# Fitting a Helical Minibinder to a Dehydrogenase Surface

A surface that mixes charged, polar and hydrophobic side chains poses a chemical problem: a binder must cover the nonpolar groups without stranding the polar ones, which need new partners once water is displaced. The NAD(FAD)-dependent dehydrogenase from Eubacteriales presents such a site, here faced by a 75-residue minibinder.

Target sequence, possibly one domain of the protein: MMQREITCIGCPMGCNLIVQIENGEVVNVSGNSCKIGIDHAKKECTNPTRIVTTTFPVLNGIYPRVAVKTAEAIPKYKIEECMKALKDVAVTAPISRGDILFRNIVQTGINIVATQSVAKK

Starting binder: SPYAGARFKLSAEGFKDEDLAKNYKETAKEQIKLAKEEGAKVTEEDDKYEVEIDENAPEYIPEIFAALQEQKENN

Predicted structure:
């Protein structure tokens, strides 16, 4: 179970809210004075982030593809856009684990990094 | 979607490099978490996974598994 304290900015009362989260879902909101505070807390707490992994084609590598991931979790609602942006990416060996292969994915400030090394042919 | 309702079999068996096999397993586990959130049905036995993609899942879900399968087939 995860708890977050947030200050409601959705109304002039500025209630301090306690939000309980289980399995990525808001299961309780307390400390609110109005329905606007509940809706605000749910939107803030239900905008989950995820690590995304995929593979890129590799030119001149001992393997034809390299596994990659987002360096940090990105907003879940951006994952589809992320995958579309990465669809046509190709990289050239050698690749070292940890190399940044795509920067600032879908305006998150988060990079795509290699999770494995691929030596040059 | 060309991948709606697709099934994927994921196993690190057959990799010649143990570091590659480990990376593949960890990557597959992360993708399975995403797929389950979008309704995938997963059967697991001894680090082998069979993943059935939900018919209504976003297209990126099966695309991730297709990429993993291609990685394995080419290594």
């Amino acid at each position: 179970m995860m708890q977050r304290e947030i200050t409601c900015i959705g109304c002039p009362m500025g209630c301090n809210l306690i939000v309980q989260i289980e399995n990525g879902e808001v299961v309780n909101v307390s400390g609110n004075s109005c329905k606007i505070g509940i809706d605000h807390a749910k939107k803030e707490c239900t905008n989950p982030t995820r690590i995304v992994t995929t593979t890129f084609p590799v030119l001149n590598g001992i393997y034809p593809r390299v596994a990659v991931k987002t360096a940090e979790a990105i907003p879940k609602y951006k994952i589809e856009e992320c995958m579309k942006a990465l669809k046509d990416v190709a990289v050239t060996a050698p690749i070292s684990r940890g190399d940044i292969l795509f920067r600032n994915i879908v305006q998150t400030g988060i990079n795509i990094v290699a999770t494995q090394s691929v030596a040059k042919k | 979607s060309p991948y709606a309702g697709a099934r994927f079999k994921l196993s690190a068996e057959g990799f010649k490099d143990e570091d590659l096999a480990k990376n593949y397993k960890e990557t597959a586990k992360e993708q399975i978490k995403l797929a389950k959130e979008e309704g995938a049905k997963v059967t697991e036995e001894d680090d082998k996974y069979e993943v059935e993609i939900d018919e209504n899942a976003p297209e990126y879900i099966p695309e991730i598994f297709a990429a993993l399968q291609e990685q394995k087939e080419n290594n």

All structures and binding outcomes here are computed predictions, not measurements. Each design changes the incumbent, the best binder so far.

## Design 1: N23H

Binder N23 lies in helix 1 and has no assignable contacts, because the starting binder cannot be placed reliably on the target. Introduced into the binder, N23H compromises predicted affinity. Placement remains uncertain, so contacts cannot explain the loss.

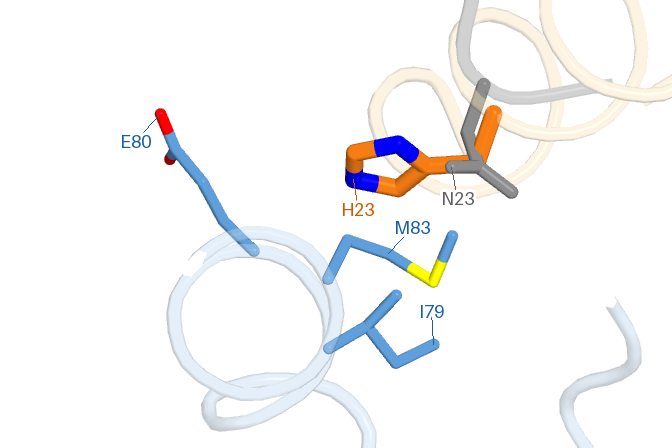
N23H near target I79, E80 and M83, with the old binder overlaid on the new pose, the old side chain gray, the new one orange and target residues blue. Each close-up shows one of several predicted models, with close polar atoms joined by dashes; the description keeps to bonds found in a majority of the models.

## Design 2: Y60H and Q71E

Both positions belong to helix 2, with partners still undefined. If Y60H and Q71E are introduced, the computed verdict is impairment. No dependable complex emerges to show which change is responsible.

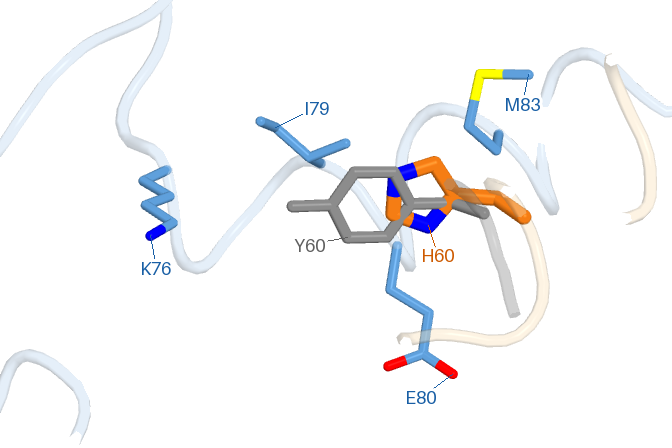
Y60H beside target K76, I79, E80 and M83.

## Design 3: E63D and A67L

E63D shortens an acid and A67L enlarges a small side chain, both in helix 2 and without known contacts. With this pair, modelled binding drops. Docking stays unresolved, although aspartate's lower helix propensity could contribute.

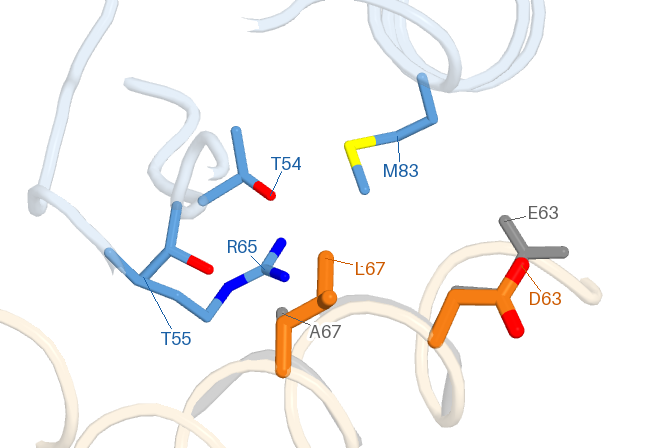
A67L and E63D with target T54, T55, R65 and M83, the old binder overlaid on the new pose.

## Design 4: E30L and Y60I

E30L in helix 1 and Y60I in helix 2 put aliphatic groups where no partners are established. As a result, predicted affinity is neither gained nor lost. The binder still lacks a settled position, and the start remains the incumbent.

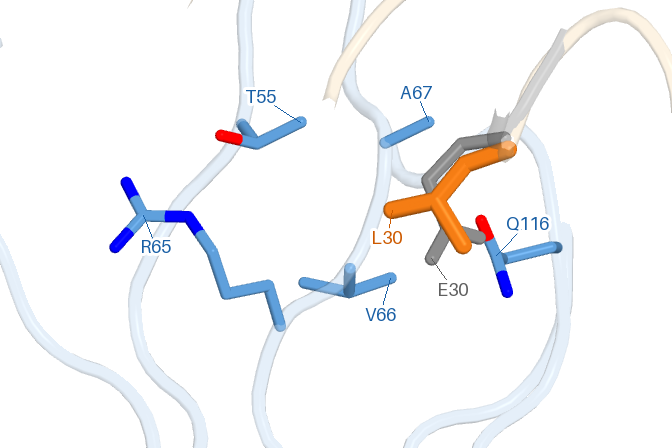
E30L with target T55, R65, V66, A67 and Q116, the old binder overlaid on the new pose.

## Design 5: E37P and E63D

E37P in helix 1 and E63D in helix 2 replace glutamates whose contacts are unknown. Together they give a weaker predicted affinity. There is no trustworthy interface to inspect, but proline lacks a backbone NH and may disturb the helix.

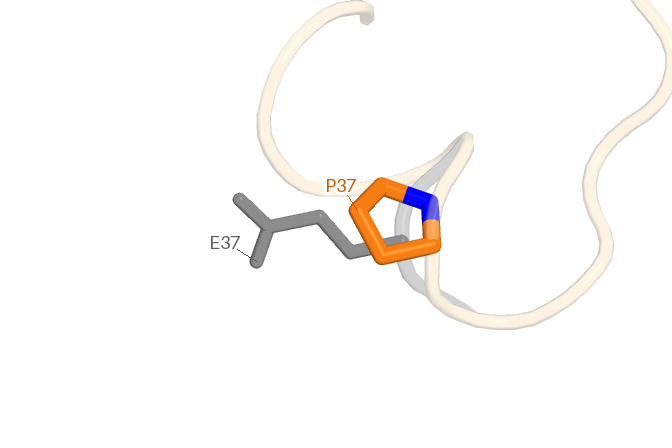
E37P, with the old binder overlaid on the new pose and no target residue near enough to draw.

## Design 6: L20P and I64Q

Binder L20 in helix 1 and I64 in helix 2 are hydrophobic, with no defined partners. If L20P and I64Q are introduced, binding is expected to suffer. The pose is again uncertain; helix distortion and lost hydrophobic surface are both plausible causes.

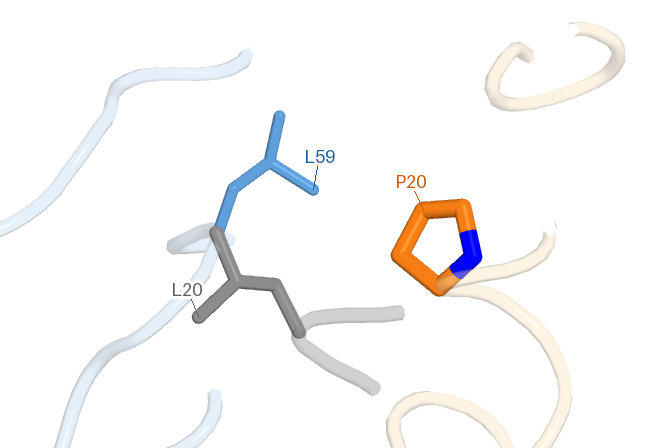
L20P near target L59, the old binder overlaid on the new pose.

## Design 7: D19E and Q71Y

D19E lengthens an acid in helix 1, and Q71Y exchanges an amide for a phenol in helix 2. Neither old residue has assignable contacts. Modelled binding rises sharply, and this design becomes the incumbent.

The binder now adopts a defined pose. Its Y71 rests against target T55, R65, V66 and Q116 and hydrogen-bonds to Q116, while its E19 only grazes target R97. Tyrosine seems suited to this mixed patch, offering both a broad ring and a polar group, though the two changes are not tested separately.

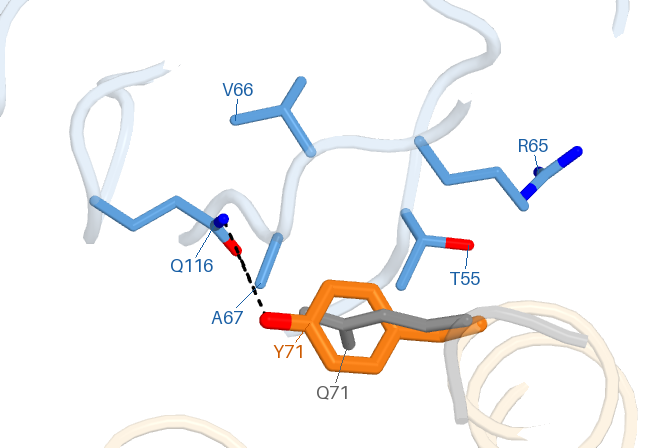
Q71Y among target T55, R65, V66, A67 and Q116.

## Design 8: N23T and Y71L

N23T replaces an asparagine hydrogen-bonded to target T115 and Q116, and Y71L removes the ring lying across target T55, R65, V66 and Q116. As a result, much predicted affinity is lost, and the incumbent stays. The defined pose disappears too. Leucine may be unable to replace tyrosine's flat face and hydroxyl, but threonine could share the blame.

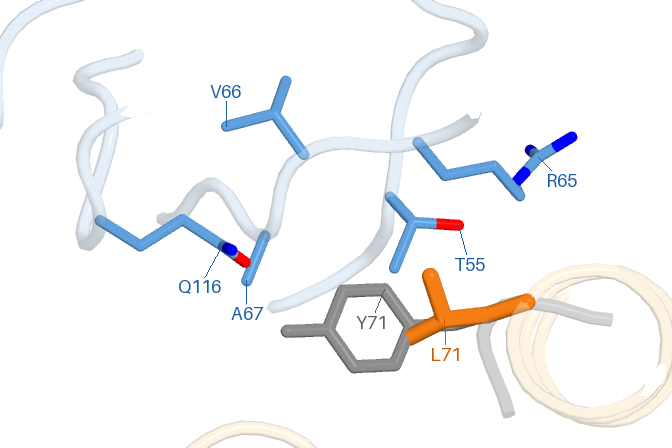
Y71L with target T55, R65, V66, A67 and Q116.

## Design 9: T27A and E30I

In helix 1, binder T27 brushes target T53 and A67, and binder E30 just reaches T53. Introduced together, T27A and E30I greatly improve predicted affinity, and both are carried forward.

Binder I30 now nestles against target I51 and T53, while binder A27 touches T53 only lightly. Isoleucine probably matches their nonpolar groups better than a carboxylate does, and alanine may allow a closer approach. The similar E30L brings no gain in design 4, but there it accompanies a different change in a binder without a settled pose.

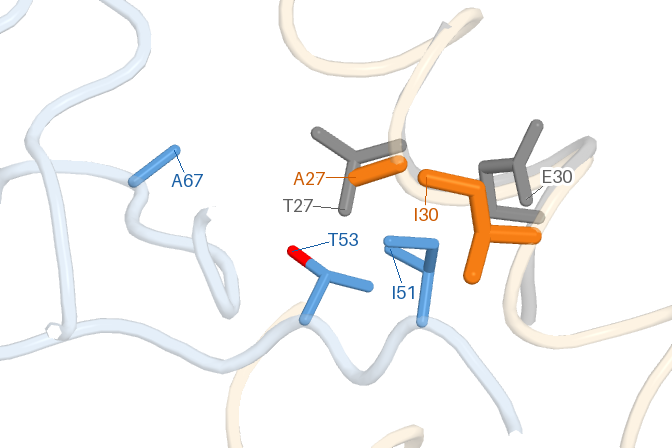
E30I and T27A facing target I51, T53 and A67.

## Design 10: L34I and Y71K

Binder L34 in helix 1 leans on target R50, and binder Y71 covers target T55, R65, V66, A67 and Q116. If L34I and Y71K are introduced, the computed verdict is severe impairment, so neither is kept.

Binder K71 retains target T55, A67 and the Q116 hydrogen bond but loses R65 and V66. Binder I34 leaves target R50 and merely skims I51 and V52, while binder E37 approaches the like-charged target E44. The hydrogen bond alone is apparently insufficient when the surrounding fit deteriorates.

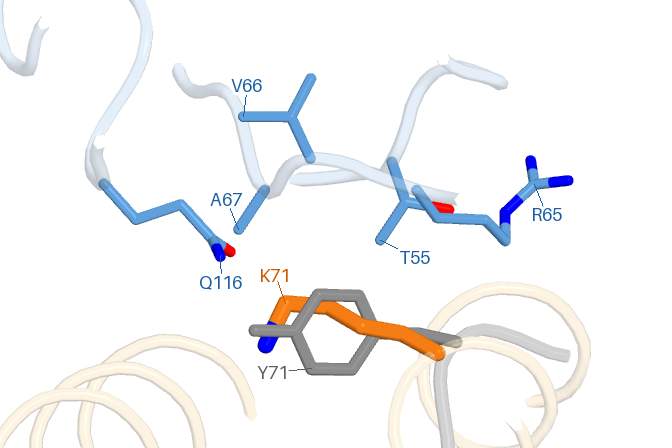
Y71K with target T55, R65, V66, A67 and Q116.

## Design 11: L20T

Binder L20 lies against target Y63. With L20T alone, modelled binding drops, and the incumbent stands. Threonine makes only glancing contact with target Y63 and Q116, and closer contact between binder A27 and target T53 does not compensate. The aromatic ring probably favors leucine's longer hydrocarbon side chain.

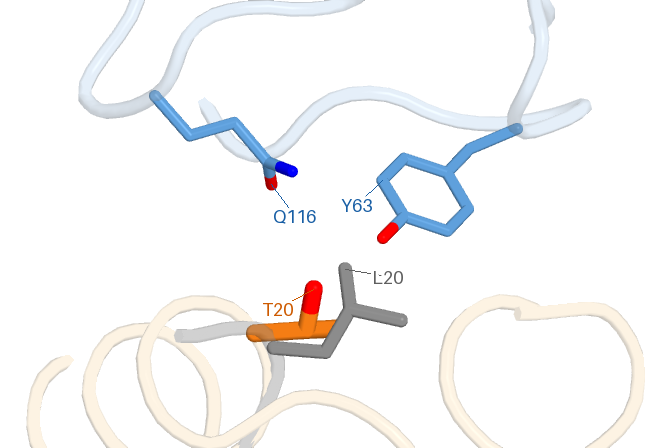
L20T beside target Y63 and Q116.

## Design 12: A27G and A67V

Binder A27 lightly touches target T53, and binder A67 makes a backbone hydrogen bond to target T55. As a result of A27G and A67V, predicted affinity falls steeply, and both are discarded. The binder can no longer be placed reliably. Glycine may loosen helix 1, or branched valine may crowd the close approach to target T55.

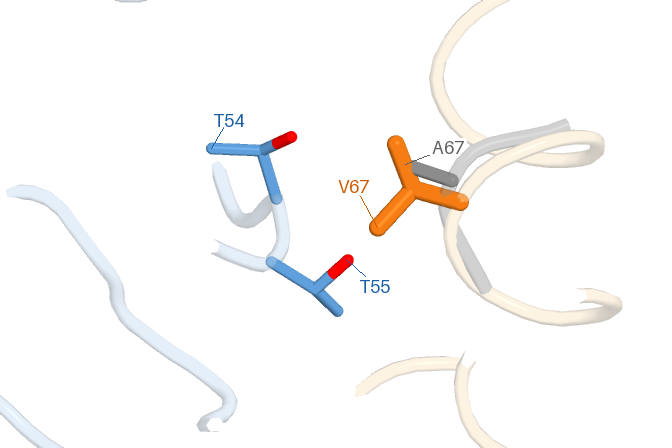
A67V near target T54 and T55, the variant overlaid on the earlier pose.

## Design 13: A67W and Y71I

A67W enlarges the alanine whose backbone bonds to target T55, and Y71I replaces the tyrosine bonded to target Q116. Introduced into the binder, they badly compromise predicted affinity and are not retained. No credible pose remains. Tryptophan may be too bulky here, and isoleucine offers neither ring nor hydroxyl.

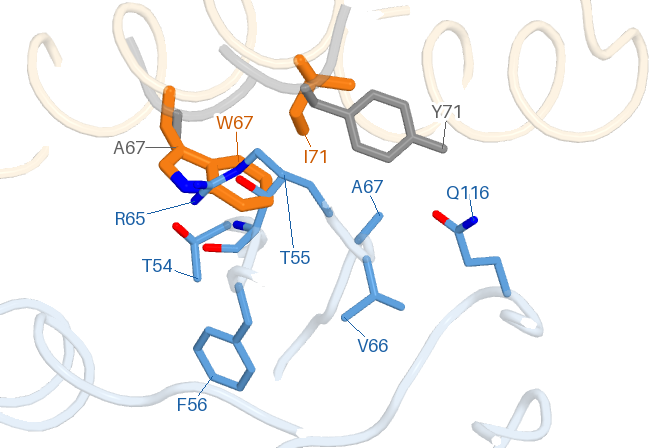
Y71I and A67W with target T54, T55, F56, R65, V66, A67 and Q116, the variant overlaid on the earlier pose.

## Design 14: L20N and Y71Q

L20N replaces the leucine on target Y63, and Y71Q restores the starting glutamine where tyrosine spans the patch around target V66. If both are introduced, the predicted verdict is impairment, and the incumbent holds.

Binder N20 scarcely reaches target Y63 and Q116, and binder Q71 keeps only target T55 and A67. Hydrogen bonds from binder D17, A67 and N75 to target Y63, T55 and R65, respectively, vanish. Binder A67 gains contact with target T54, but binder E37 nears the like-charged target E44. Smaller polar replacements appear to let the wider interface shift.

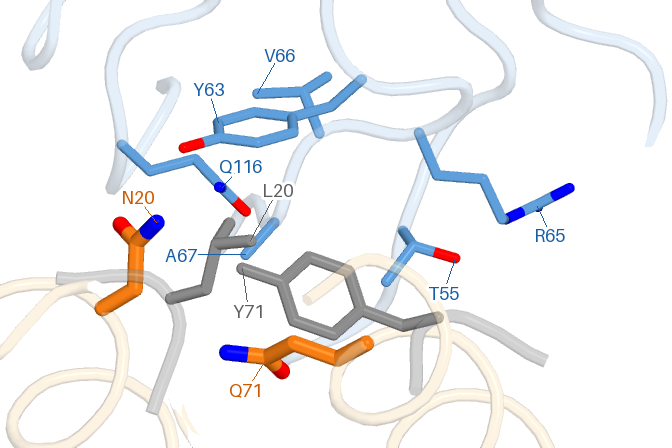
Y71Q and L20N with target T55, Y63, R65, V66, A67 and Q116.

## Design 15: N23A

In the incumbent, binder N23 touches and hydrogen-bonds to target T115. With N23A, modelled binding rises, making this design the incumbent.

Binder A23 sits against target Q116. Binder E19 now also contacts Q116 and hydrogen-bonds to the backbone of target S117, although binder E37 loses its salt bridge to target K76. A small side chain probably lets helix 1 settle closer, which can be worth more than the hydrogen bond surrendered.

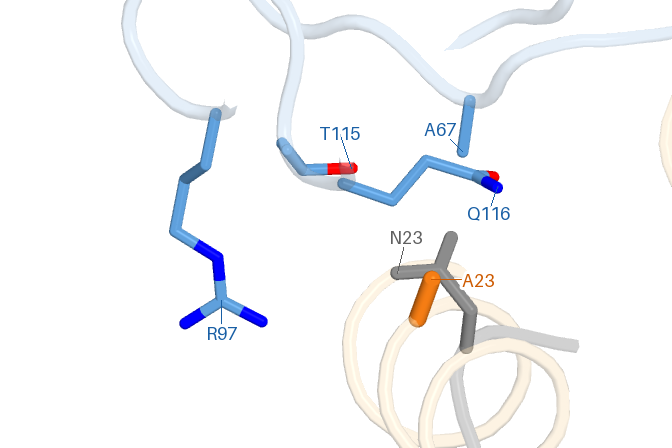
N23A near target A67, R97, T115 and Q116.

## Design 16: A23Q and Q31L

Binder A23 contacts target Q116, and binder Q31, also in helix 1, rests on target T53. As a result of A23Q and Q31L, predicted affinity suffers a large loss, and the pose becomes uncertain. Renewed bulk at position 23 is a plausible cause, but removing the amide at 31 may also matter.

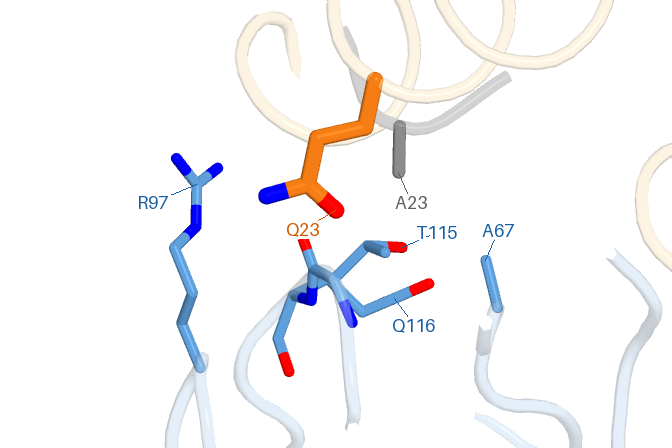
A23Q near target A67, R97, T115 and Q116, the variant overlaid on the earlier pose.

## The resulting binder

Design 15 is the best overall. It carries D19E, N23A, T27A, E30I and Q71Y, and is predicted to bind far better than the start, through a confidently modelled interface.

Final sequence: SPYAGARFKLSAEGFKDEELAKAYKEAAKIQIKLAKEEGAKVTEEDDKYEVEIDENAPEYIPEIFAALQEYKENN

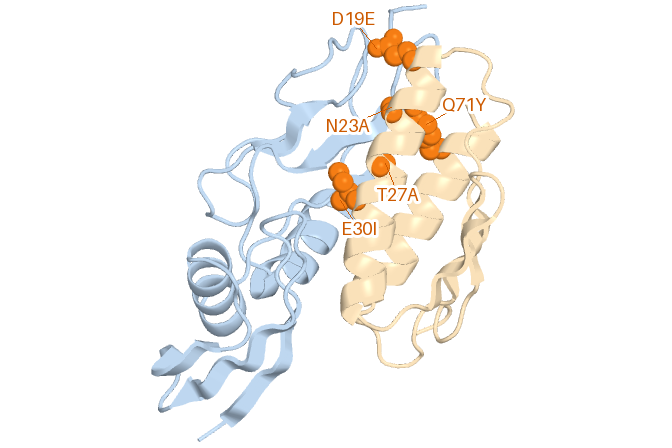
The whole final complex, with the target pale blue, the binder pale orange and side chains that differ from the start as orange spheres.

## What this target wants

The predictions favor tyrosine at binder position 71, spread over target T55, R65, V66 and A67 and hydrogen-bonded to Q116. Every design replacing it fares worse, though each carries a second change. Along helix 1, they favor leucine at 20 against target Y63 and alanine at 23 against target Q116, both supported by single changes. Alanine at 27 and isoleucine at 30 are favored as a pair over target T53 and I51.

Other modelled contacts are not tested individually. Binder Q31, L34, Y60 and I64 meet target T53, R50, I79 and M83, respectively, while binder E37, E38 and E70 form salt bridges with target R50, K76 and R65. Binder K22 remains near the like-charged target R97.

The predictions argue against short polar residues at binder position 20 and bulk at 23. Less directly, they disfavor enlarging binder A67, whose backbone bonds to target T55, or putting proline or glycine into helix 1.